The target was a bulb-type lectin domain-containing protein from Percomorphaceae: MSKNSISTNQELRKGESLVSVNGNFKAILQEDGNFVVYKWSPIWATATNGKNPARLLLQSDSNLVLYTQDDKPVWSSGTAINADIRTMRLTLTNDGRLVVTRNGAQIWSS

The starting antibody Fv, numbered sequentially along each chain, was: VH: EVQLVQSGAEVKKPGESLKISCKGSGYTFTDYPIGWVRQMPGKGLEWMGIIDLDNSVTRYSPSFQGQVTISADKSITTAYLQWSSLKASDTAMYYCARTSWEHPDRFPYWGQGTLVTVSS VL: DIVMTQTPLSSPVTLGQPASISCRSSQSLLNILGNQVLSWLQQRPGQPPRLLIYKASTRDSGVPDRFSGSGAGTDFTLKISRVEAEDVGVYYCMQTLELPLTFGGGTKVEIK

Here is the predicted structure of the unmutated complex.
């Protein structure tokens, strides 16, 4: 199942990925706990290998967060706000960037 | 047990088409890319290309772009290497091998090889 | 393309003695995650290639500890501490930093 984005309150679990529309980039939540964007070689990562995250969640407060199985954060985009937003999207773009949008406006990128 | 089982040896004439197969078993087929490697008689190894089985995207070595087609049928967990018109210079052993995005330098599983002989 | 240069082309070795194979790449094989993405393969006569070492120095599962890899950047070495009869074959280095993947020309290890 190839997709280039997730929306509000969706998550990626270990082994799951996003693929850019042009097929040139893949972002994977790896078994070692790192979240890595590849062309073929890695081009960006959260550097969370060894911190044991279980899921990458795009939250309704606008934050993108890697959590352990017991819900401890180990990385975030740092974009939380005090609001309940239903229009969030995380997209892996055709130039290999991860982009978070809120109401269609970019608020974070890798 | 992870296995890659390739189709049997082929003897062909120039101009004929050919499709050889690599069947994966013992793992989730779509989780791992499959690469193809050529070994001409008495020569070293040459990477031909790779298919990402999650999205069916292929990448070819420039030397093989347009010369072969790499494809797969996910329903029978099988990758393919195909020629539309064989040449005598295609005589070689062909291997499939499995890797991963996390460890692209790790090719722990190889098919047994398919010998293709193209002669008049 | 990254060029991989192997030496020697042939390594005749007395049984029980060490062997050393060199591989040089035309550019550094270090990726942004800090890994040296260089692999060593063994091909015994009549057999498909077999992975020995990945990430320059990590032995794959089931590979005897007489095989060791070392090196960084552009210079890498495979050592066999005590060559056994079953080690006869051709050894290849391979880079996976970028496509196209490329191999060294091979080193034939044989018992003299």
């Amino acid at each position: 199942m190839s997709k280039n984005s997730i929306s509000t309150n969706q998550e990626l679990r270990k082994g799951e990925s996003l693929v850019s529309v042009n097929g040139n980039f893949k972002a994977i939540l790896q078994e070692d706990g790192n979240f890595v964007v590849y062309k073929w070689s890695p081009i960006w990562a959260t550097a969370t290998n060894g911190k044991n995250p279980a899921r990458l969640l795009l939250q309704s407060d606008s934050n993108l967060v890697l959590y352990t199985q017991d819900d401890k954060p180990v990385w975030s985009s740092g974009t939380a706000i005090n609001a309940d937003i239903r229009t969030m999207r995380l997209t892996l773009t055709n130039d290999g960037r991860l982009v978070v949008t809120r109401n269609g406006a970019q608020i974070w990128s890798s | 047990e992870v296995q890659l089982v390739q189709s049997g040896a082929e003897v062909k004439k120039p101009g004929e088409s050919l499709k050889i197969s690599c069947k994966g078993s013992g793992y989730t087929f779509t989780d791992y890319p499959i690469g193809w490697v050529r070994q001409m008689p008495g020569k070293g190894l040459e990477w031909m290309g790779i298919i990402d089985l999650d999205n069916s995207v292929t990448r070819y070595s420039p030397s093989f772009q347009g010369q072969v087609t790499i494809s797969a049928d996910k329903s029978i967990t099988t990758a393919y290497l195909q020629w539309s018109s064989l040449k005598a210079s295609d005589t070689a052993m062909y291997y499939c091998a499995r890797t991963s995005w996390e460890h692209p330098d790790r090719f722990p599983y190889w098919g047994q090889g398919t010998l293709v002989t193209v002669s008049s | 393309d990254i060029v991989m240069t192997q030496t020697p082309l042939s390594s005749p070795v007395t049984l029980g003695q060490p062997a050393s194979i060199s591989c040089r790449s035309s550019q550094s094989l270090l990726n942004i995650l800090g890994n040296q993405v260089l692999s060593w393969l063994q091909q015994r006569p009549g057999q498909p290639p077999r992975l020995l070492i990945y990430k320059a120095s990590t032995r794959d599962s089931g590979v005897p500890d007489r095989f060791s890899g070392s090196g960084a950047g552009t210079d890498f070495t495979l050592k066999i501490s005590r060559v056994e009869a079953e080690d006869v074959g051709v050894y290849y280095c391979m880079q996976t930093l970028e496509l196209p993947l490329t191999f060294g020309g091979g080193t034939k290890v044989e018992i003299k």

All structures and outcomes described here were computed predictions, and none was measured.

The first mutant combined heavy-chain W101S with light-chain I32W. In the starting design, which served as the baseline, heavy-chain Trp101 lay against target Lys26, Ile28, Tyr38 and Trp40, and its backbone hydrogen-bonded to Tyr38. Light-chain Ile32 touched target Pro42, Ile43 and Trp44. The mutant lost much of its predicted affinity and was discarded. It could not be placed reliably on the target, so its contacts were unknown. Removing a broad aromatic surface may have been costly, as may crowding by the new tryptophan.

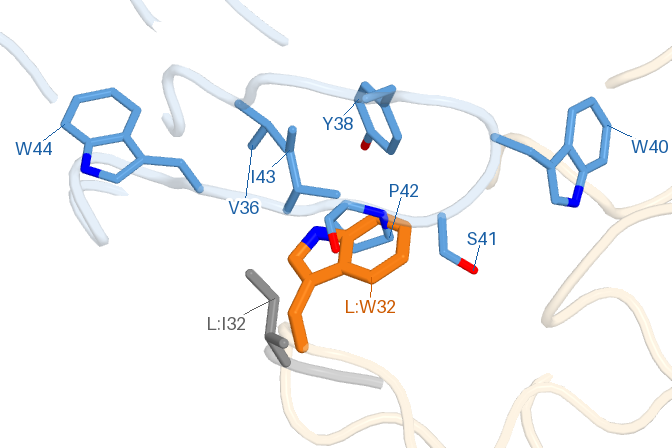
Light-chain I32W, overlaid on the baseline pose, is shown near target Pro42, Ile43 and Trp44, with the old side chain gray, the new one orange and target residues blue. Throughout, dashed lines are the polar contacts of just the one model drawn; the discussion ignores those that don't recur across predictions.

Heavy-chain L53A shortened a CDR-H2 leucine that had no consistent contact with the target. Predicted affinity held about steady, and the baseline was kept. Alanine did not engage the target either, suggesting that this side chain mattered little to the interface.

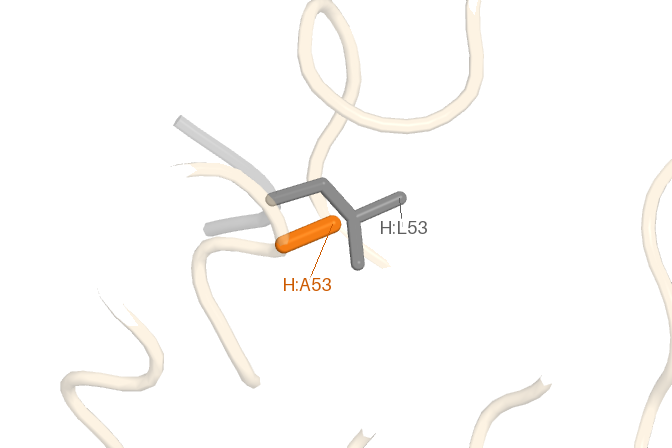
Heavy-chain L53A is shown, with no target residue near enough to be drawn.

Heavy-chain P33L and P104R replaced two prolines, the first in CDR-H1 without a stable target contact and the second in CDR-H3 against target Trp40. Predicted binding was sharply up, and this mutant became the baseline. The leucine only grazed target Trp40, whereas the arginine lay against Tyr38 and Trp40 and hydrogen-bonded to the Trp40 backbone. Heavy-chain Glu102 gained a bond to the backbone of target Asp32, although heavy-chain Trp101 lost its bond to target Tyr38. Either the added contacts or release from proline's backbone constraints could have helped, and neither mutation was tested alone.

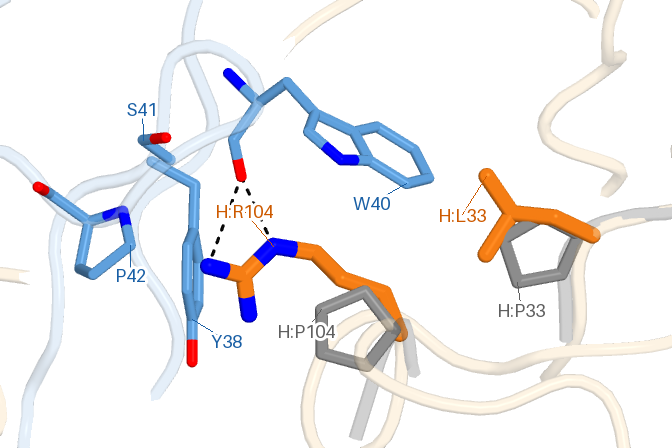
Heavy-chain P104R and P33L are shown with target Tyr38, Trp40, Ser41 and Pro42.

Heavy-chain V57Y was paired with light-chain L33E. The valine had rested on target Gly23, and the leucine on target Pro42. The predicted effect on binding was strongly unfavorable, and neither mutation was kept. Both new residues retained those partners, but light-chain Asn31 lost contact with target Pro42, light-chain Ile32 with target Trp44, and heavy-chain Glu102 with target Glu31. A carboxylate beside the nonpolar proline ring may have unsettled CDR-L1, though the bulkier tyrosine could also have contributed.

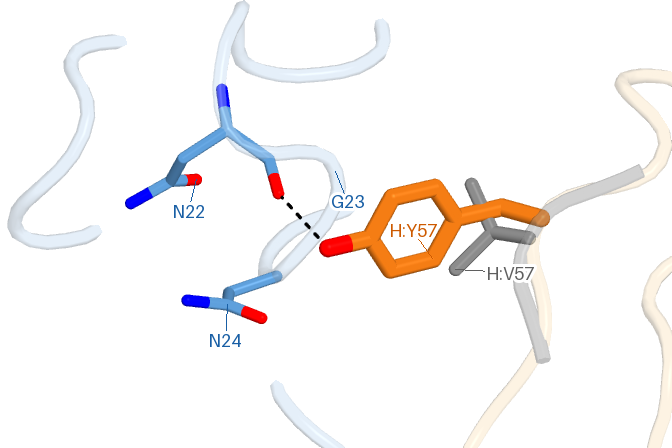
Heavy-chain V57Y is shown beside target Asn22, Gly23 and Asn24.

Heavy-chain N55R lengthened a CDR-H2 residue that had only brushed target Ser2 and Val19. The mutant roughly kept its predicted affinity and was not adopted. Arginine reached target Met1 and Val19 and hydrogen-bonded to the backbones of Ser2, Val19 and Ser20. The cost of ordering and desolvating a long, charged side chain may have offset these peripheral contacts.

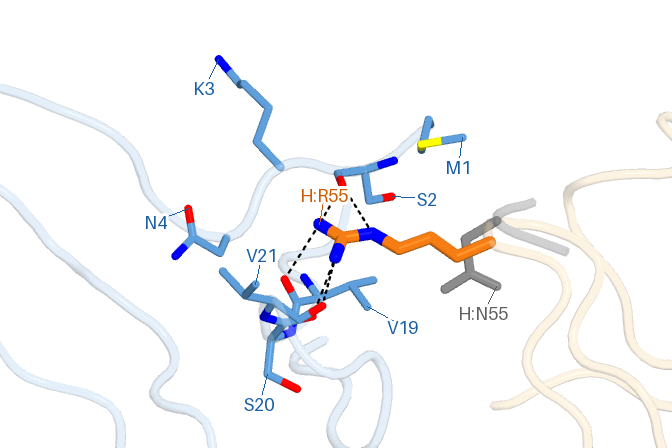
Heavy-chain N55R is shown with target residues including Met1, Ser2, Val19 and Ser20.

Light-chain I32Y and L101Y introduced tyrosines where the isoleucine had touched target Pro42, Ile43 and Trp44 and the leucine had touched Trp40. Predicted affinity fell steeply, and the baseline stood. Light-chain Tyr32 additionally reached target Ala45, but light-chain Tyr101 scarcely met target Trp40. The backbone of light-chain Thr96 also lost its hydrogen bond to that tryptophan, which now lay against heavy-chain Leu33 and Arg59. This rearrangement suggested that the pocket around the tryptophan accommodated an extra ring poorly, although the mutations were not separated.

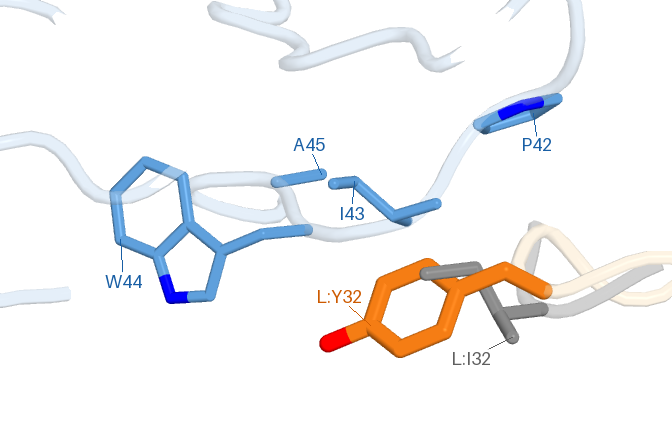
Light-chain I32Y is shown with target Pro42, Ile43, Trp44 and Ala45.

Heavy-chain R104F and light-chain L99T altered two neighbors of target Trp40. The arginine had also bonded to its backbone and touched target Tyr38. Predicted binding was down, and the pair was dropped. Both replacements still touched target Trp40, but phenylalanine made neither of the arginine's other contacts. Light-chain Leu101 and Thr96 also lost their hold on the tryptophan as several heavy-chain residues closed against it. A rigid ring on one side and a smaller, polar residue on the other may have distorted the pocket.

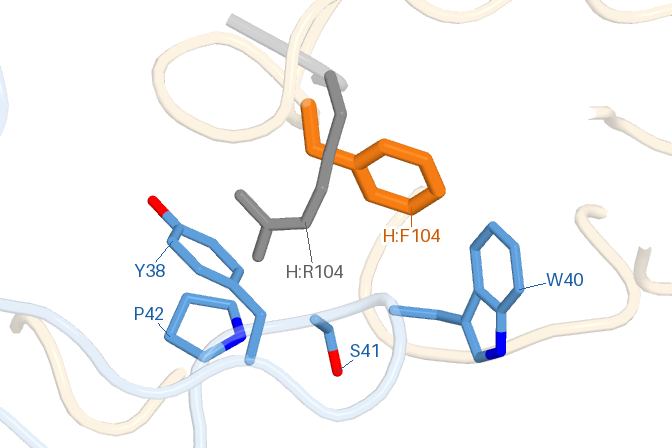
Heavy-chain R104F is shown with target Tyr38, Trp40, Ser41 and Pro42.

Light-chain L97R changed a CDR-L3 residue whose backbone hydrogen-bonded to target Ser41. The predicted effect on binding was favorable, and the mutation joined the baseline. Arginine kept the same bond and added no contact, so the contacts did not explain the gain. Better solvation or longer-range electrostatics remained possibilities.

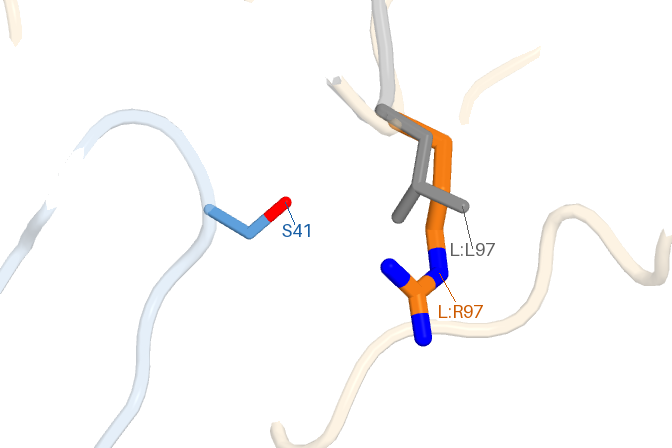
Light-chain L97R is shown beside target Ser41.

Heavy-chain E102R was combined with light-chain L33F. The glutamate had touched target Gln30 and Glu31 and bonded to the backbones of Glu31 and Asp32, despite the nearby negative charge of Asp32. The leucine had touched target Pro42. The mutant lost a large share of its predicted affinity and was set aside. Arginine retained only target Gln30, while phenylalanine spread over Val36, Pro42 and Ala45. Heavy-chain Trp101 also lost contact with target Ile28. Arginine's side chain cannot accept hydrogen bonds from backbone amides, which plausibly outweighed any relief of charge repulsion, though the phenylalanine may have shared responsibility.

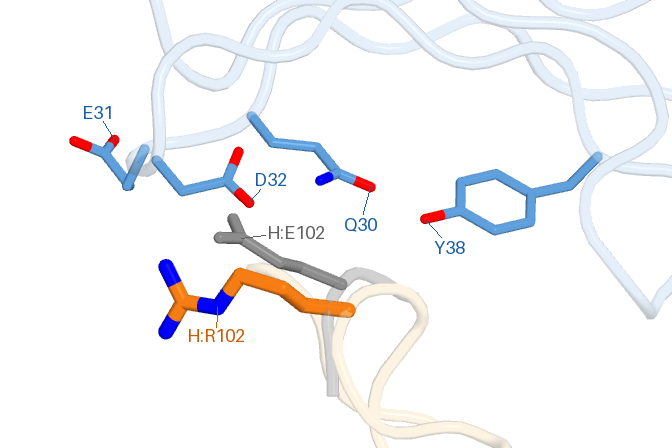
Heavy-chain E102R is shown with target Gln30, Glu31, Asp32 and Tyr38.

Heavy-chain E102H changed only that glutamate, which lay along target Gln30 to Asp32. Predicted affinity fell, and glutamate was retained. Histidine touched target Gln30 and Asp32 but formed none of the backbone hydrogen bonds. This single mutation suggested that those bonds were worth more than removing the like charge.

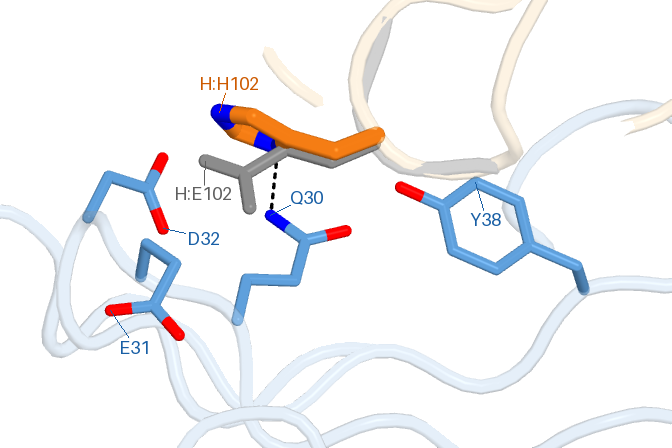
Heavy-chain E102H is shown with target Gln30, Glu31, Asp32 and Tyr38.

Light-chain N31V replaced a CDR-L1 asparagine that rested against target Pro42. Modelled binding was down, and the baseline was unchanged. Valine touched target Ser41 instead. Contacts also shifted in CDR-H3, where heavy-chain Trp101 regained its bond to target Tyr38 and heavy-chain Glu102 moved its packing from target Glu31 to Asp32. These mixed changes gave no clear explanation, although a branched, nonpolar residue may have suited the loop's shape less well.

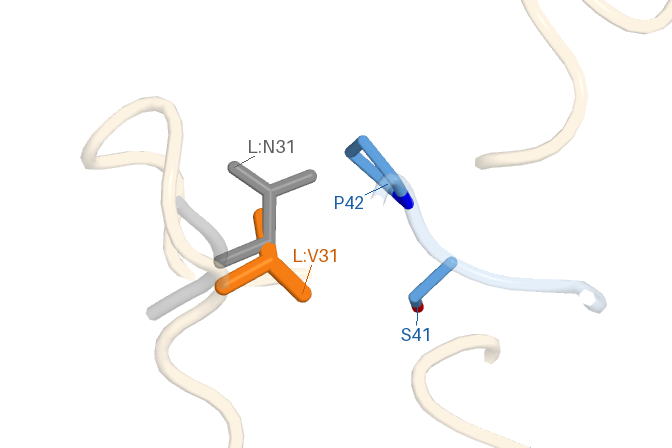
Light-chain N31V is shown beside target Ser41 and Pro42.

Heavy-chain E102H was then paired with light-chain E98V. The heavy-chain glutamate had bonded to the target backbone at Glu31 and Asp32, whereas the light-chain glutamate only skimmed target Trp40 and Ser41. The computed effect on binding was strongly unfavorable, and both mutations were rejected. Histidine again lacked the backbone bonds, and valine stayed at the margin of the interface. Because the loss exceeded that from the histidine alone, light-chain E98V appeared to carry its own cost, which its contacts did not reveal.

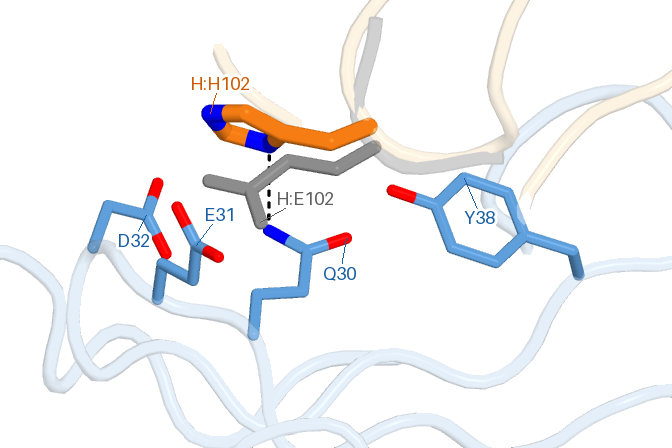
Heavy-chain E102H in the double mutant is shown with target Gln30, Glu31, Asp32 and Tyr38.

Heavy-chain V57I and R104I introduced two isoleucines. In this baseline the valine made only glancing contact with target Gly23, while the arginine lay against and hydrogen-bonded to target Tyr38 and Trp40. The mutant gained predicted affinity and became the baseline. Heavy-chain Ile57 settled against target Gly23, and heavy-chain Ile104 against target Trp40. Heavy-chain Trp101 recovered its backbone bond to target Tyr38, while light-chain Asn31 left target Pro42. The arginine's polar contacts were thus dispensable here. Compact nonpolar packing may have compensated, but the gain could not be assigned to either mutation.

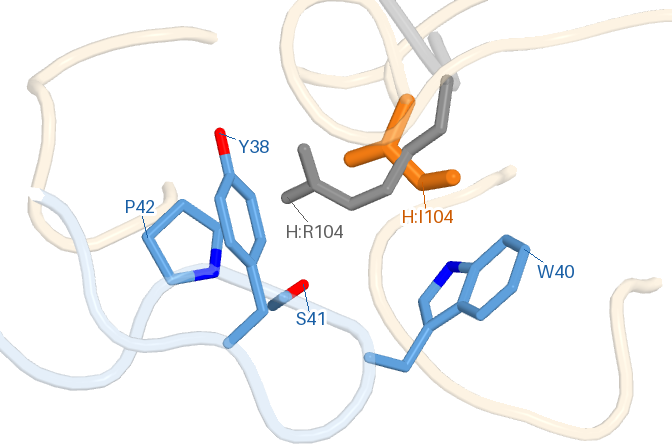
Heavy-chain R104I is shown with target Tyr38, Trp40, Ser41 and Pro42.

Heavy-chain I57N put a polar amide in place of the isoleucine lying on target Gly23. Expected affinity held roughly steady, and isoleucine stayed in the baseline. Asparagine hydrogen-bonded to the backbone of that glycine, apparently a fair exchange for the lost packing.

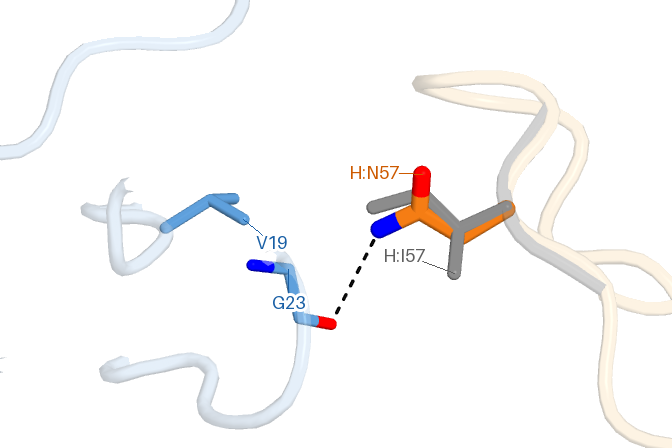
Heavy-chain I57N is shown beside target Val19 and Gly23.

Heavy-chain D54Q was combined with light-chain L101F. The aspartate had formed a salt bridge with target Lys26, and the leucine had touched target Trp40. Predicted binding was sharply down, and the baseline was retained. Glutamine hydrogen-bonded to target Ser17, Lys26 and the Gly15 backbone, while phenylalanine had no lasting target contact. Heavy-chain Arg59 also lost its bonds to the backbones of target Asn24 and Lys39. Neutral hydrogen bonds may have been a poor substitute for the charge pair, and phenylalanine, like tyrosine before it, may have fitted the tryptophan pocket badly.

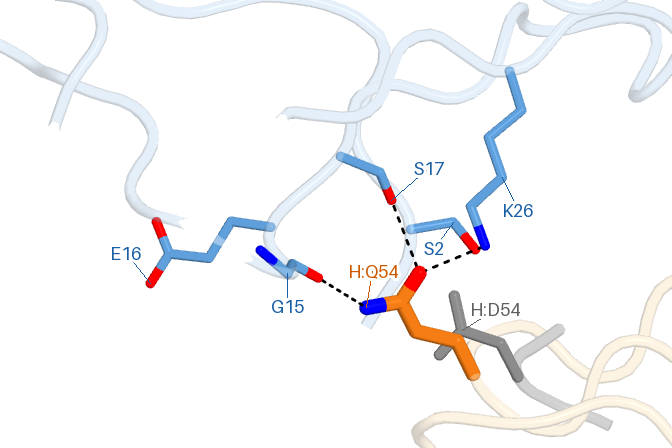
Heavy-chain D54Q is shown with target residues including Gly15, Ser17 and Lys26.

The best design overall carried heavy-chain P33L, V57I and P104I (by way of arginine) together with light-chain L97R. Its interface was modelled with confidence, and it was predicted to bind far better than the starting design.

Its sequence was: VH: EVQLVQSGAEVKKPGESLKISCKGSGYTFTDYLIGWVRQMPGKGLEWMGIIDLDNSITRYSPSFQGQVTISADKSITTAYLQWSSLKASDTAMYYCARTSWEHIDRFPYWGQGTLVTVSS VL: DIVMTQTPLSSPVTLGQPASISCRSSQSLLNILGNQVLSWLQQRPGQPPRLLIYKASTRDSGVPDRFSGSGAGTDFTLKISRVEAEDVGVYYCMQTRELPLTFGGGTKVEIK

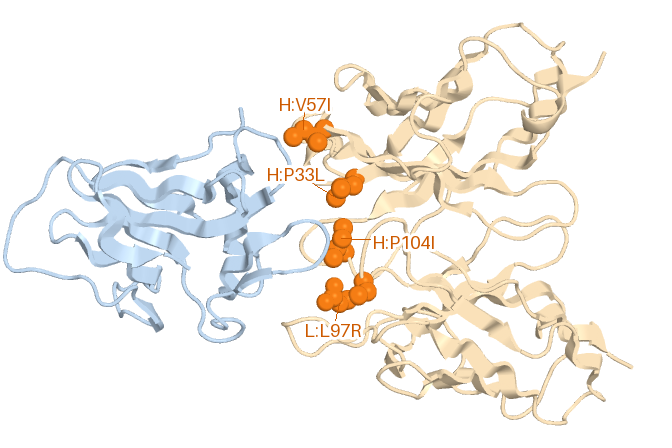
The whole final complex is shown with the target pale blue, the binder pale orange and the side chains that differ from the start as orange spheres.

Overall, the predictions favored enclosing target Trp40 with aliphatic side chains at heavy-chain positions 50 and 104 and light-chain positions 99 and 101, alongside the broad ring of heavy-chain Trp101. Arginine also served at heavy-chain position 104. Beside this pocket, light-chain Ile32 and Leu33 supplied nonpolar cover around target Pro42. The favored polar contacts joined heavy-chain Asp52 and Asp54 to target Lys26, heavy-chain Arg59 to the target backbone, and heavy-chain Glu102 to the backbone of target Glu31 and Asp32. Light-chain Asn31, Arg97 and probably Glu98 were preferred for less evident reasons, whereas heavy-chain positions 53, 55 and 57 each tolerated a single mutation.

The predictions argued against replacing heavy-chain Glu102 merely because it sat near another acid. On the weaker evidence of paired mutations, they also disfavored aromatic residues at light-chain positions 32, 33 and 101 or heavy-chain position 104, an acid at light-chain position 33, shrinking heavy-chain Trp101 or light-chain Leu99, and neutralizing heavy-chain Asp54. Extra contacts were a poor guide to predicted affinity, particularly when they came at the expense of the tryptophan pocket or the acidic side chains anchoring the heavy chain.